Engineer: How does an antibody grip a strand-and-loop surface rich in amides and hydroxyls, with both positive and negative charges? Burying such groups costs them their water, so they need new partners. Our target is a cyanovirin-N domain-containing protein from Herpotrichiellaceae: MVRLRLTNNQTGHGVNAEIPLVNHQQPISQFYASSFDSSGKFMINAAELTADFQGVEVVVNAGGQSVTLTTNQNSKQFNGLVDAAHGSILARKA

The starting Fv is: VH: EVQLQQSGAELVRPGASVKLSCTTSGFTITDFVAHWVKQRPEQGLEWIGRLDAYDRDIKYDPKFQGKATITVDTSSNTAYLHLSSLTSEDTAVYYCDGVDWKTITFYWGPGTSVTVSS VL: DIVMTQSPSSLTVTTGEKVTMTCKSSQSYLNSGFQKNFITWYQQKPGQSPKLLIYWTSTRASGVPDRFTGSGSGTDFTLSISGVQAEDLAVYYCQNVYNGRLTFGAGTKLELK

Backbone model:
Amino acid sequence: MVRLRLTNNQTGHGVNAEIPLVNHQQPISQFYASSFDSSGKFMINAAELTADFQGVEVVVNAGGQSVTLTTNQNSKQFNGLVDAAHGSILARKA
Amino acid sequence: EVQLQQSGAELVRPGASVKLSCTTSGFTITDFVAHWVKQRPEQGLEWIGRLDAYDRDIKYDPKFQGKATITVDTSSNTAYLHLSSLTSEDTAVYYCDGVDWKTITFYWGPGTSVTVSS
Amino acid sequence: DIVMTQSPSSLTVTTGEKVTMTCKSSQSYLNSGFQKNFITWYQQKPGQSPKLLIYWTSTRASGVPDRFTGSGSGTDFTLSISGVQAEDLAVYYCQNVYNGRLTFGAGTKLELK
């Protein structure tokens, strides 16, 4: 498990979730649906590994963009706000 | 009615403490990112800190570290601002404001007046 | 450590005039990948709480008249009021959000002749 935080800096709301290291894509909705807004969107602009990320690689796909987080690069930003509701996460040992 | 409610005016002595409240009405505080803002008489707005009540994530402006403490009671939909070691510089109106992140709706409270007087 | 600088500090105008006020940040958001800026504008009438006018730099809040227009990019942001009304007498504040922190400008006071 690795802890991944997805954040919307316009509202200031961010959510941590525990992501299994299963080396296949998993839907963002599996872990973050409780933070979707009333229109069913999950608008984010930042991703950060916050726990248990030694030797881990995480790829977050959202809004046609992709960010890659690693032990040494554990915080990344998207280009603007993106809707992550239909996005995916790939988390693996590196 | 959907709004923020804030506690009533406070008249306190220097060196005392005060605890101000901000209650959500018509929505749950766990969907709310709350900010505390200070405004001294005839002055601008100063950010004190914020609370994301969903996971109790709290941040402070460095100028208010040690002066201000933010807490929340989610069962009562109420956020609190505790101010310690009051001086005349703490005489101000204190607002709670923020956003319901589920509806993208912004709220600004009516403010609580604090007067620190000898 | 962002500073928001508003200008002018005050304006005196007559009803029906167009007014423009500016807000400058000490740091650009374009280099951080945020192409939509998070500048918020508030209106505070005498004796009242601040009221949201504009968020996301250019989006009017619900119930705000279309005479209020927000714009800007990089470090320079503008609030314009076309055809000022007597009810627009207020102090206007800009606000930045960065990493969950708010920074306010010092305000622009709008007065009527």
């Amino acid at each position: 498990m690795v802890r991944l935080r997805l954040t919307n800096n316009q509202t200031g709301h961010g959510v941590n979730a525990e992501i299994p290291l299963v080396n296949h894509q998993q839907p963002i909705s599996q872990f973050y649906a409780s933070s979707f807004d009333s229109s069913g969107k999950f608008m984010i602009n930042a991703a950060e590994l916050t726990a248990d990320f030694q030797g881990v690689e995480v790829v977050v796909n959202a809004g046609g963009q992709s960010v890659t987080l690693t032990t040494n690069q554990n915080s990344k930003q998207f280009n603007g706000l993106v809707d992550a509701a239909h996005g995916s996460i790939l988390a693996r040992k590196a | 009615e959907v709004q923020l409610q804030q506690s009533g005016a406070e008249l306190v002595r220097p060196g005392a403490s005060v605890k101000l409240s901000c209650t959500t009405s018509g929505f749950t505080i766990t969907d709310f990112v709350a900010h505390w803002v200070k405004q001294r008489p005839e002055q601008g707005l100063e950010w004190i800190g914020r609370l994301d009540a969903y996971d109790r994530d709290i941040k402070y402006d460095p100028k208010f570290q040690g002066k201000a403490t933010i807490t929340v009671d989610t069962s009562s939909n109420t956020a609190y601002l505790h101010l310690s070691s009051l001086t005349s510089e703490d005489t101000a109106v204190y607002y709670c404001d923020g956003v319901d992140w589920k509806t993208i709706t912004f709220y600004w409270g009516p403010g609580t007046s604090v007067t620190v007087s000898s | 450590d962002i500073v928001m600088t508003q200008s002018p500090s005050s304006l005196t105008v007559t009803t029906g005039e167009k007014v423009t006020m500016t807000c400058k940040s000490s740091q650009s958001y374009l280099n951080s990948g945020f192409q939509k800026n998070f500048i918020t504008w508030y209106q505070q009438k005498p004796g009242q709480s601040p009221k949201l006018l504009i968020y996301w730099t250019s989006t009017r809040a619900s119930g705000v008249p279309d005479r209020f227009t927000g714009s800007g990019s990089g470090t320079d942001f503008t609030l314009s009021i076309s055809g000022v009304q007597a009810e627009d007498l207020a102090v206007y504040y800009c606000q930045n959000v960065y990493n969950g922190r708010l920074t306010f400008g010092a305000g622009t006071k709008l007065e009527l002749k």

Analyst: The structures and binding effects discussed here all come from prediction rather than measurement. Numbering is sequential along each chain. Binder residues carry VH or VL; the others are the target's. Each step modifies the template, the best design so far.

Engineer: What follows from VH phenylalanine 106 to leucine with VL glycine 33 to serine?

Analyst: The pair ranks far lower. VH Phe106 only grazes Gln10, and VL Gly33 has no steady contact. The variant cannot be placed reliably, and such sparse contacts don't explain why.

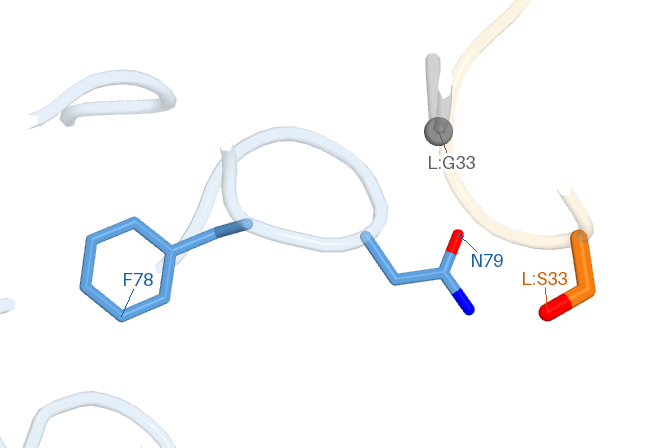
VL glycine 33 to serine, overlaid on the template's pose near Phe78 and Asn79, with old side chains gray, new ones orange and target residues blue. In every panel, a dashed line is a polar contact in that particular model; the text counts only contacts that most of the models share.

Engineer: And VH valine 33 to asparagine with VH tryptophan 101 to leucine?

Analyst: They are predicted to destabilize the complex severely, leaving no dependable pose. Both original residues pack against His13, and CDR-H3's Trp101 also hydrogen-bonds to it and covers Thr11 and Ser35. Weakening that enclosure from two sides is a plausible cause.

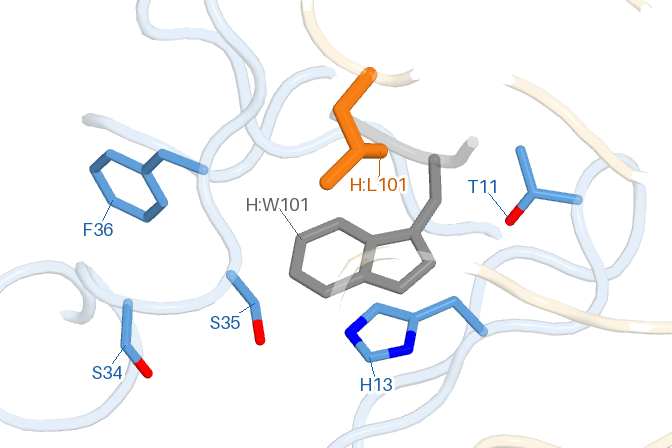
VH tryptophan 101 to leucine, overlaid on the template's pose by Thr11, His13 and Ser35.

Engineer: VL glutamine 35 to glutamate?

Analyst: The ranking is essentially unchanged. Neither residue holds a steady target contact from this CDR-L1 position, so the charge probably faces water.

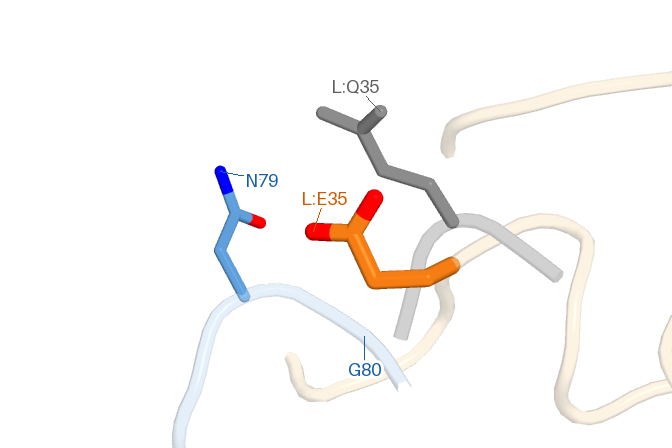
VL glutamine 35 to glutamate, near Asn79 and Gly80.

Engineer: Take VH aspartate 55 to asparagine, plus VL glycine 33 to glutamine, phenylalanine 34 to tyrosine and threonine 40 to tyrosine.

Analyst: The modelled interaction gets weaker, and its geometry is uncertain. Asparagine lacks the charge for VH Asp55's salt bridge with Arg5. The three VL positions have little or no contact, but any of the replacements could contribute.

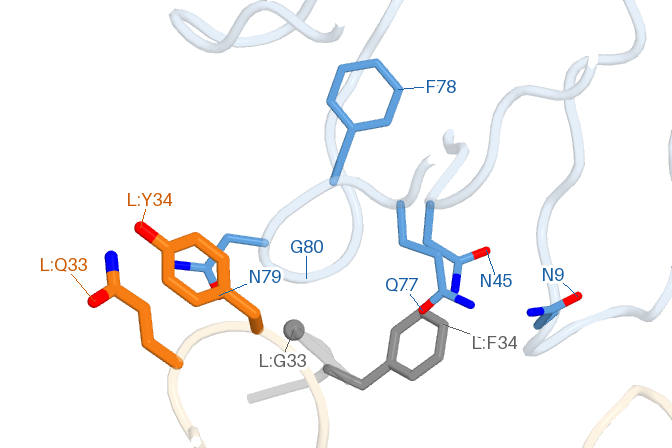
VL phenylalanine 34 to tyrosine and glycine 33 to glutamine, overlaid on the template's pose near Gln77 through Gly80.

Engineer: How about VL tryptophan 56 to leucine, in CDR-L2?

Analyst: It ranks about level. Leucine still packs against Gln10 and Leu81 and hydrogen-bonds to Gln10 through its backbone, while VL Phe38 gains Asn45. A smaller hydrophobic group apparently suffices.

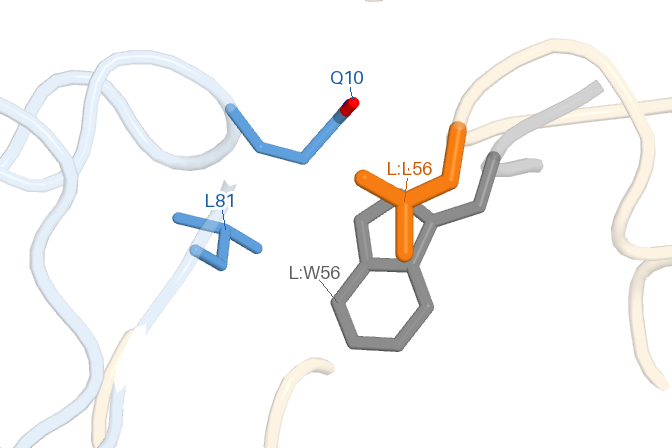
VL tryptophan 56 to leucine, beside Gln10 and Leu81.

Engineer: Suppose VH valine 33 and VH aspartate 52 both become threonine.

Analyst: That is inferior by the score. The threonines hydrogen-bond to the backbones of Thr11 and Gly12, but both positions lose His13, and VH Asp52's bond to the Gly14 backbone goes too. The new bonds seem a poor exchange for holding the histidine.

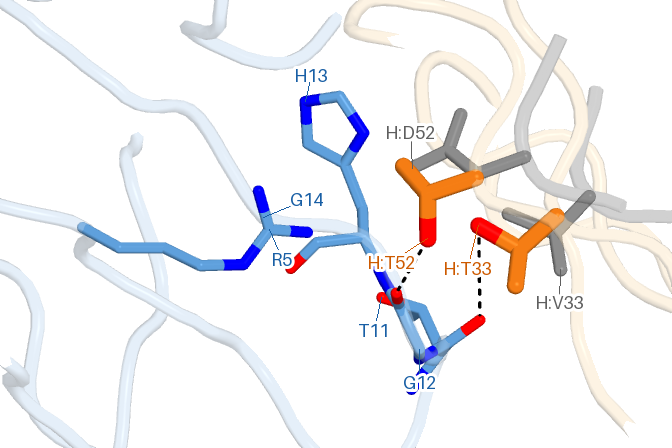
VH valine 33 and aspartate 52 to threonine, with Arg5 and Thr11 through Gly14.

Engineer: VH valine 99 to leucine, in CDR-H3?

Analyst: Expect a weaker binder. Both pack on Thr11, but VL Trp56 loses Leu81. Leucine branches farther from the backbone, which may disturb the neighboring fit.

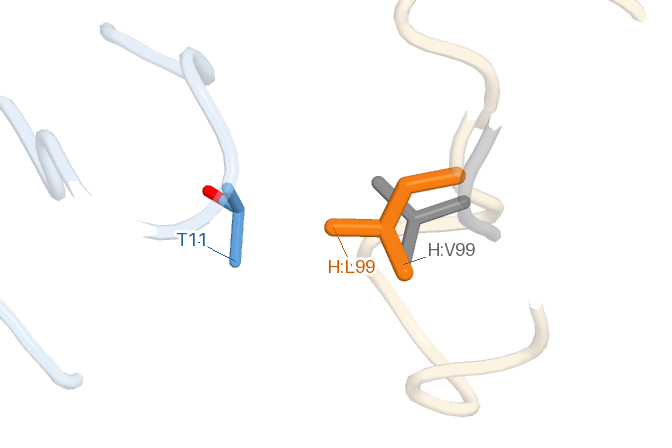
VH valine 99 to leucine, beside Thr11.

Engineer: What about VH aspartate 55 to asparagine with VL glycine 100 to aspartate?

Analyst: The design ranks lower and has no trustworthy pose. VL Gly100 merely brushes Asn9, whereas VH Asp55 pairs with Arg5. Removing that charge is again a suspect, though it is never tested alone.

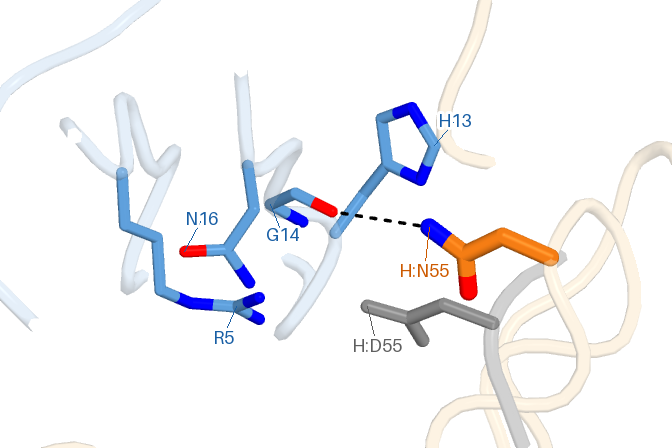
VH aspartate 55 to asparagine, with Arg5, His13 and Asn16.

Engineer: And VH tyrosine 54 to leucine, in CDR-H2?

Analyst: The modelled interaction weakens. Leucine keeps His13 but loses the Val15 packing and the hydrogen bond to Ser34, probably because it lacks tyrosine's reach and hydroxyl.

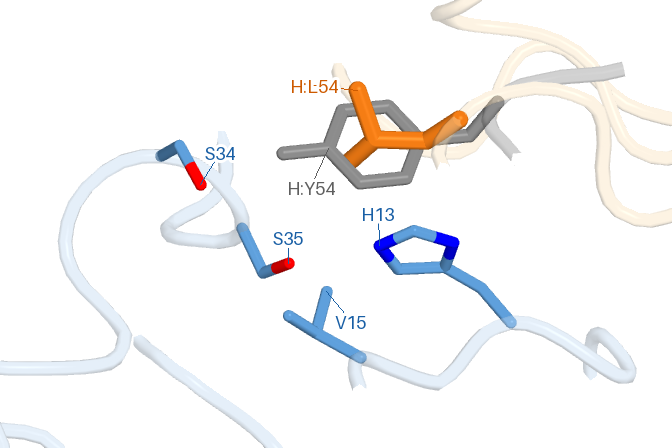
VH tyrosine 54 to leucine, with His13, Val15 and Ser34.

Engineer: What if that tyrosine 54 goes to proline, alongside VH arginine 50 to tyrosine?

Analyst: It is far inferior by the score, with no credible placement. Proline removes the aromatic ring against His13 and could distort the loop. VH Arg50 only skims Gly12, but its replacement may also matter.

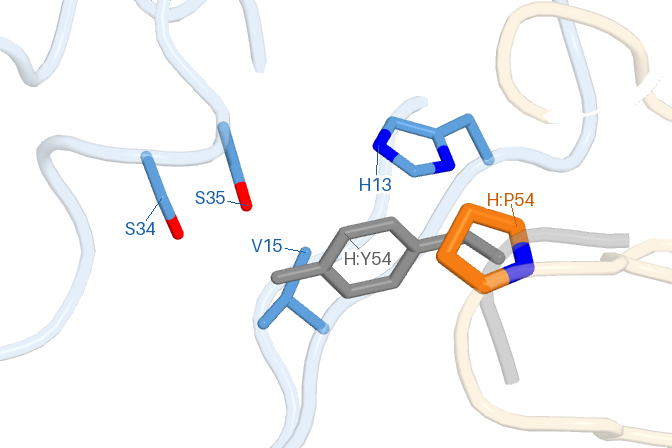
VH tyrosine 54 to proline, with His13, Val15 and Ser34.

Engineer: VL glutamine 35 to valine?

Analyst: Predicted binding stays much the same. Valine picks up just a glancing contact with Gln77, consistent with a tolerant edge position.

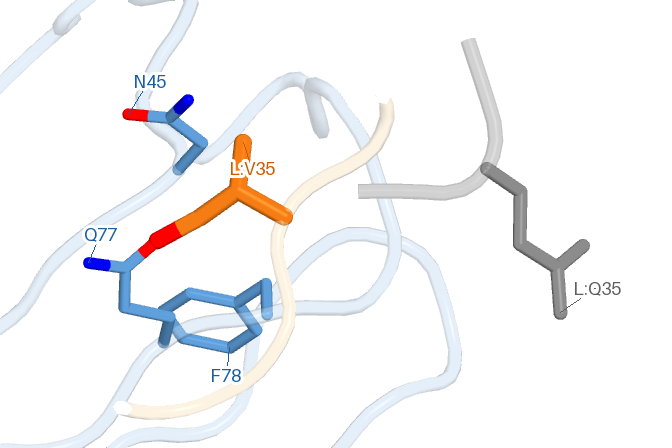
VL glutamine 35 to valine near Gln77, with the old binder overlaid on the new pose.

Engineer: VL asparagine 99 to aspartate, in CDR-L3?

Analyst: The ranking hardly moves. These similarly shaped residues both just brush Asn9, and the charge finds no partner.

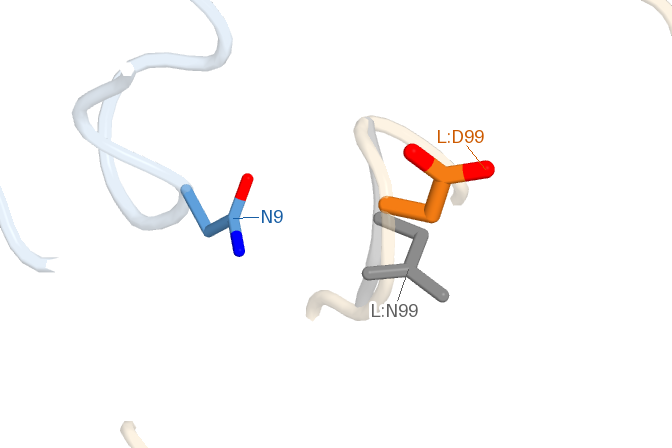
VL asparagine 99 to aspartate, beside Asn9.

Engineer: Consider VH phenylalanine 106 to methionine with VL phenylalanine 34 to isoleucine.

Analyst: They are predicted to destabilize the complex. Faint contacts with Gln10, Gln77 and Gly80 vanish, and VH Tyr54 loses Val15. The rings may support the loops, but that is conjecture. The starting design remains the template.

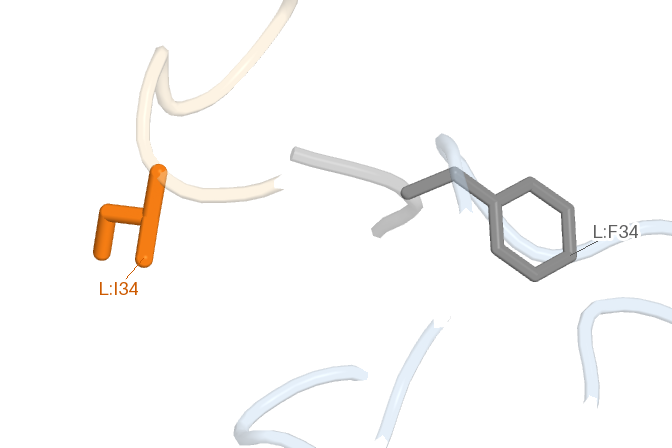
VL phenylalanine 34 to isoleucine, with the old binder overlaid on the new pose and no target residue close enough to draw.

Engineer: VH aspartate 57 to phenylalanine with VH valine 99 to isoleucine?

Analyst: This ranks higher and becomes the template. VH Phe57 trades a salt bridge with Arg5 for packing against Arg5 and Thr50, a natural role for a ring beside arginine. VH Asp52 now pairs with Arg5, VH Lys59 pairs with Glu48, and VH Arg50 hydrogen-bonds to Asn9. Contacts with Val15, Ser34 and Ser35 go. VH Ile99 keeps Thr11 and, unlike leucine, retains valine's branching near the backbone. Neither replacement can take sole credit.

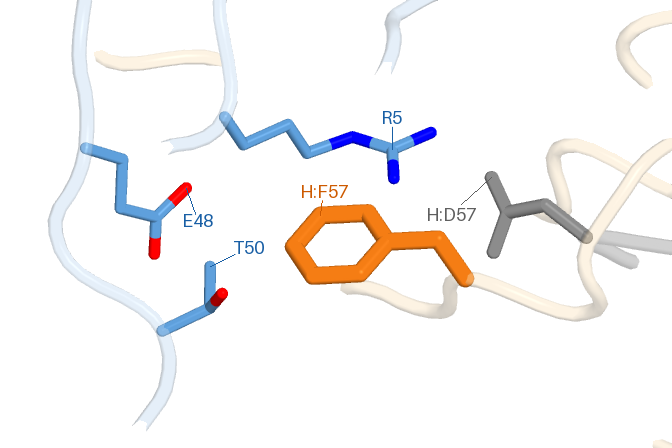
VH aspartate 57 to phenylalanine, with Arg5, Glu48 and Thr50.

Engineer: In VL, what about serine 32 to arginine, glutamine 35 to glutamate, valine 97 to asparagine and tyrosine 98 to asparagine?

Analyst: Together they are predicted to stabilize the complex, and all carry forward. VL Asn97 exchanges packing on Asn9 for a hydrogen bond to its backbone. Position 98 largely releases Gln77, while VL Asn99 packs there and bonds to Asn9. VL Arg32 and Glu35 make no steady contact, and VL Phe38 loses Gly80. Better polar matching in CDR-L3 may explain the gain.

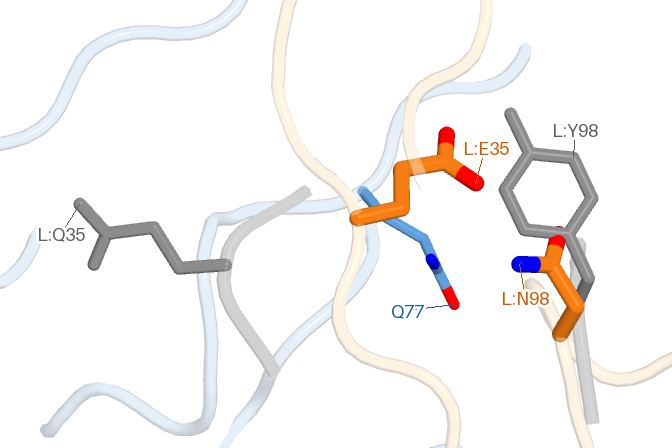
VL glutamine 35 to glutamate and tyrosine 98 to asparagine near Gln77, with the old binder overlaid on the new pose.

Engineer: Then VL asparagine 99 to glycine with VL glycine 100 to glutamate?

Analyst: The modelled interaction gets stronger, so the template takes both. Position 99 gives up hydrogen bonds to Asn9, Ser75 and Gln77, and VH Arg50 loses its Asn9 bond. In return, VL Glu100 and Arg32 bond to Ser75, and VL Asn98's backbone bonds to Gln77. VL Glu100 also sits near the like-charged Glu48, so the contacts don't clearly explain the improvement.

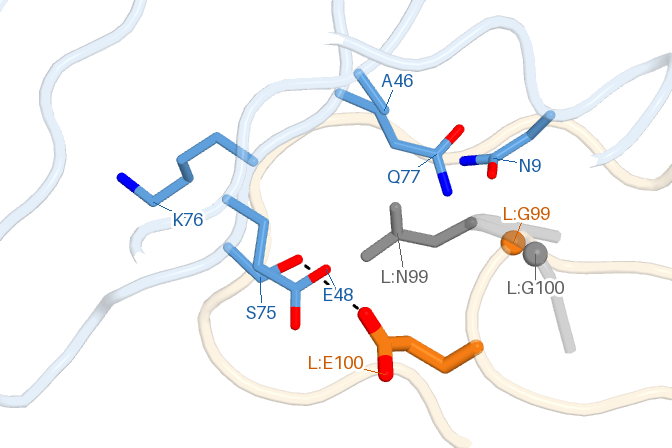
VL asparagine 99 to glycine and glycine 100 to glutamate, with Asn9, Glu48, Ser75 and Gln77.

Engineer: How do VH phenylalanine 57 to asparagine, VH tryptophan 101 to serine, VL glutamate 35 to glycine and VL phenylalanine 38 to isoleucine fare?

Analyst: They rank much lower, without a reliable pose. VL Glu35 only grazes Gln77, but the three rings cover Arg5, Thr50, Thr11, His13 and Gln10. Losing so much packing is the likely cause.

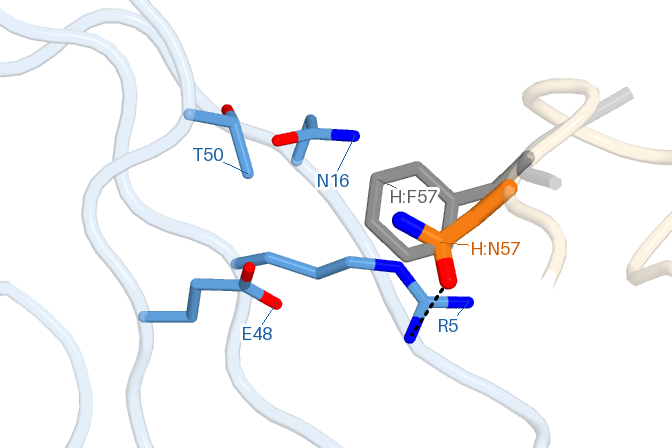
VH phenylalanine 57 to asparagine, with Arg5, Glu48 and Thr50.

Engineer: VH arginine 56 to glycine?

Analyst: This is expected to be a stronger binder, and it is kept. Neither residue steadily contacts the target, and VL Arg32 loses its Ser75 bond. Glycine might ease the CDR-H2 turn or remove repulsion from Arg5, but the contacts show neither.

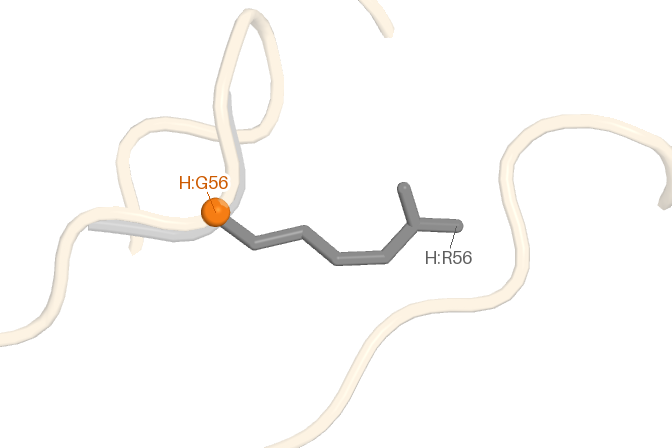
VH arginine 56 to glycine, with no target residue close enough to draw.

Engineer: Which design is best overall?

Analyst: That last template, which ranks far above the start and has a confidently predicted interface: VH: EVQLQQSGAELVRPGASVKLSCTTSGFTITDFVAHWVKQRPEQGLEWIGRLDAYDGFIKYDPKFQGKATITVDTSSNTAYLHLSSLTSEDTAVYYCDGIDWKTITFYWGPGTSVTVSS VL: DIVMTQSPSSLTVTTGEKVTMTCKSSQSYLNRGFEKNFITWYQQKPGQSPKLLIYWTSTRASGVPDRFTGSGSGTDFTLSISGVQAEDLAVYYCQNNNGERLTFGAGTKLELK

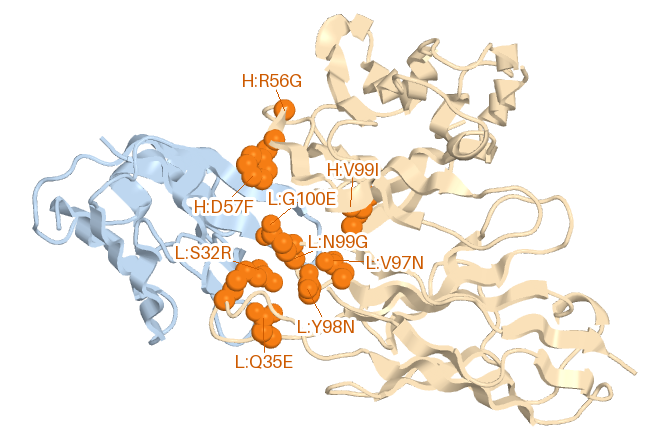
The final complex, target pale blue and binder pale orange, with side chains that differ from the start as orange spheres.

Engineer: So what does this target want?

Analyst: The predictions favor enclosing His13 with VH Val33, Asp52 and the aromatic Tyr54 and Trp101, with a beta-branched residue at VH 99 against Thr11. Arg5 suits acids at VH 52 and 55 plus a ring at 57, while Glu48 takes VH Lys59. Asn9 gets hydrogen bonds from VH Arg50 and VL Asn97. Gln10 suits hydrophobic cover from VL 38 and 56, and VL Arg32 and Phe34 lie along the Ser75 to Asn79 stretch.

The predictions also favor glycine over arginine at VH 56 and leave VL 35 fairly free. They argue against leucine at VH 54 or 99, and against combinations that neutralize VH Asp55 or strip the packing around His13.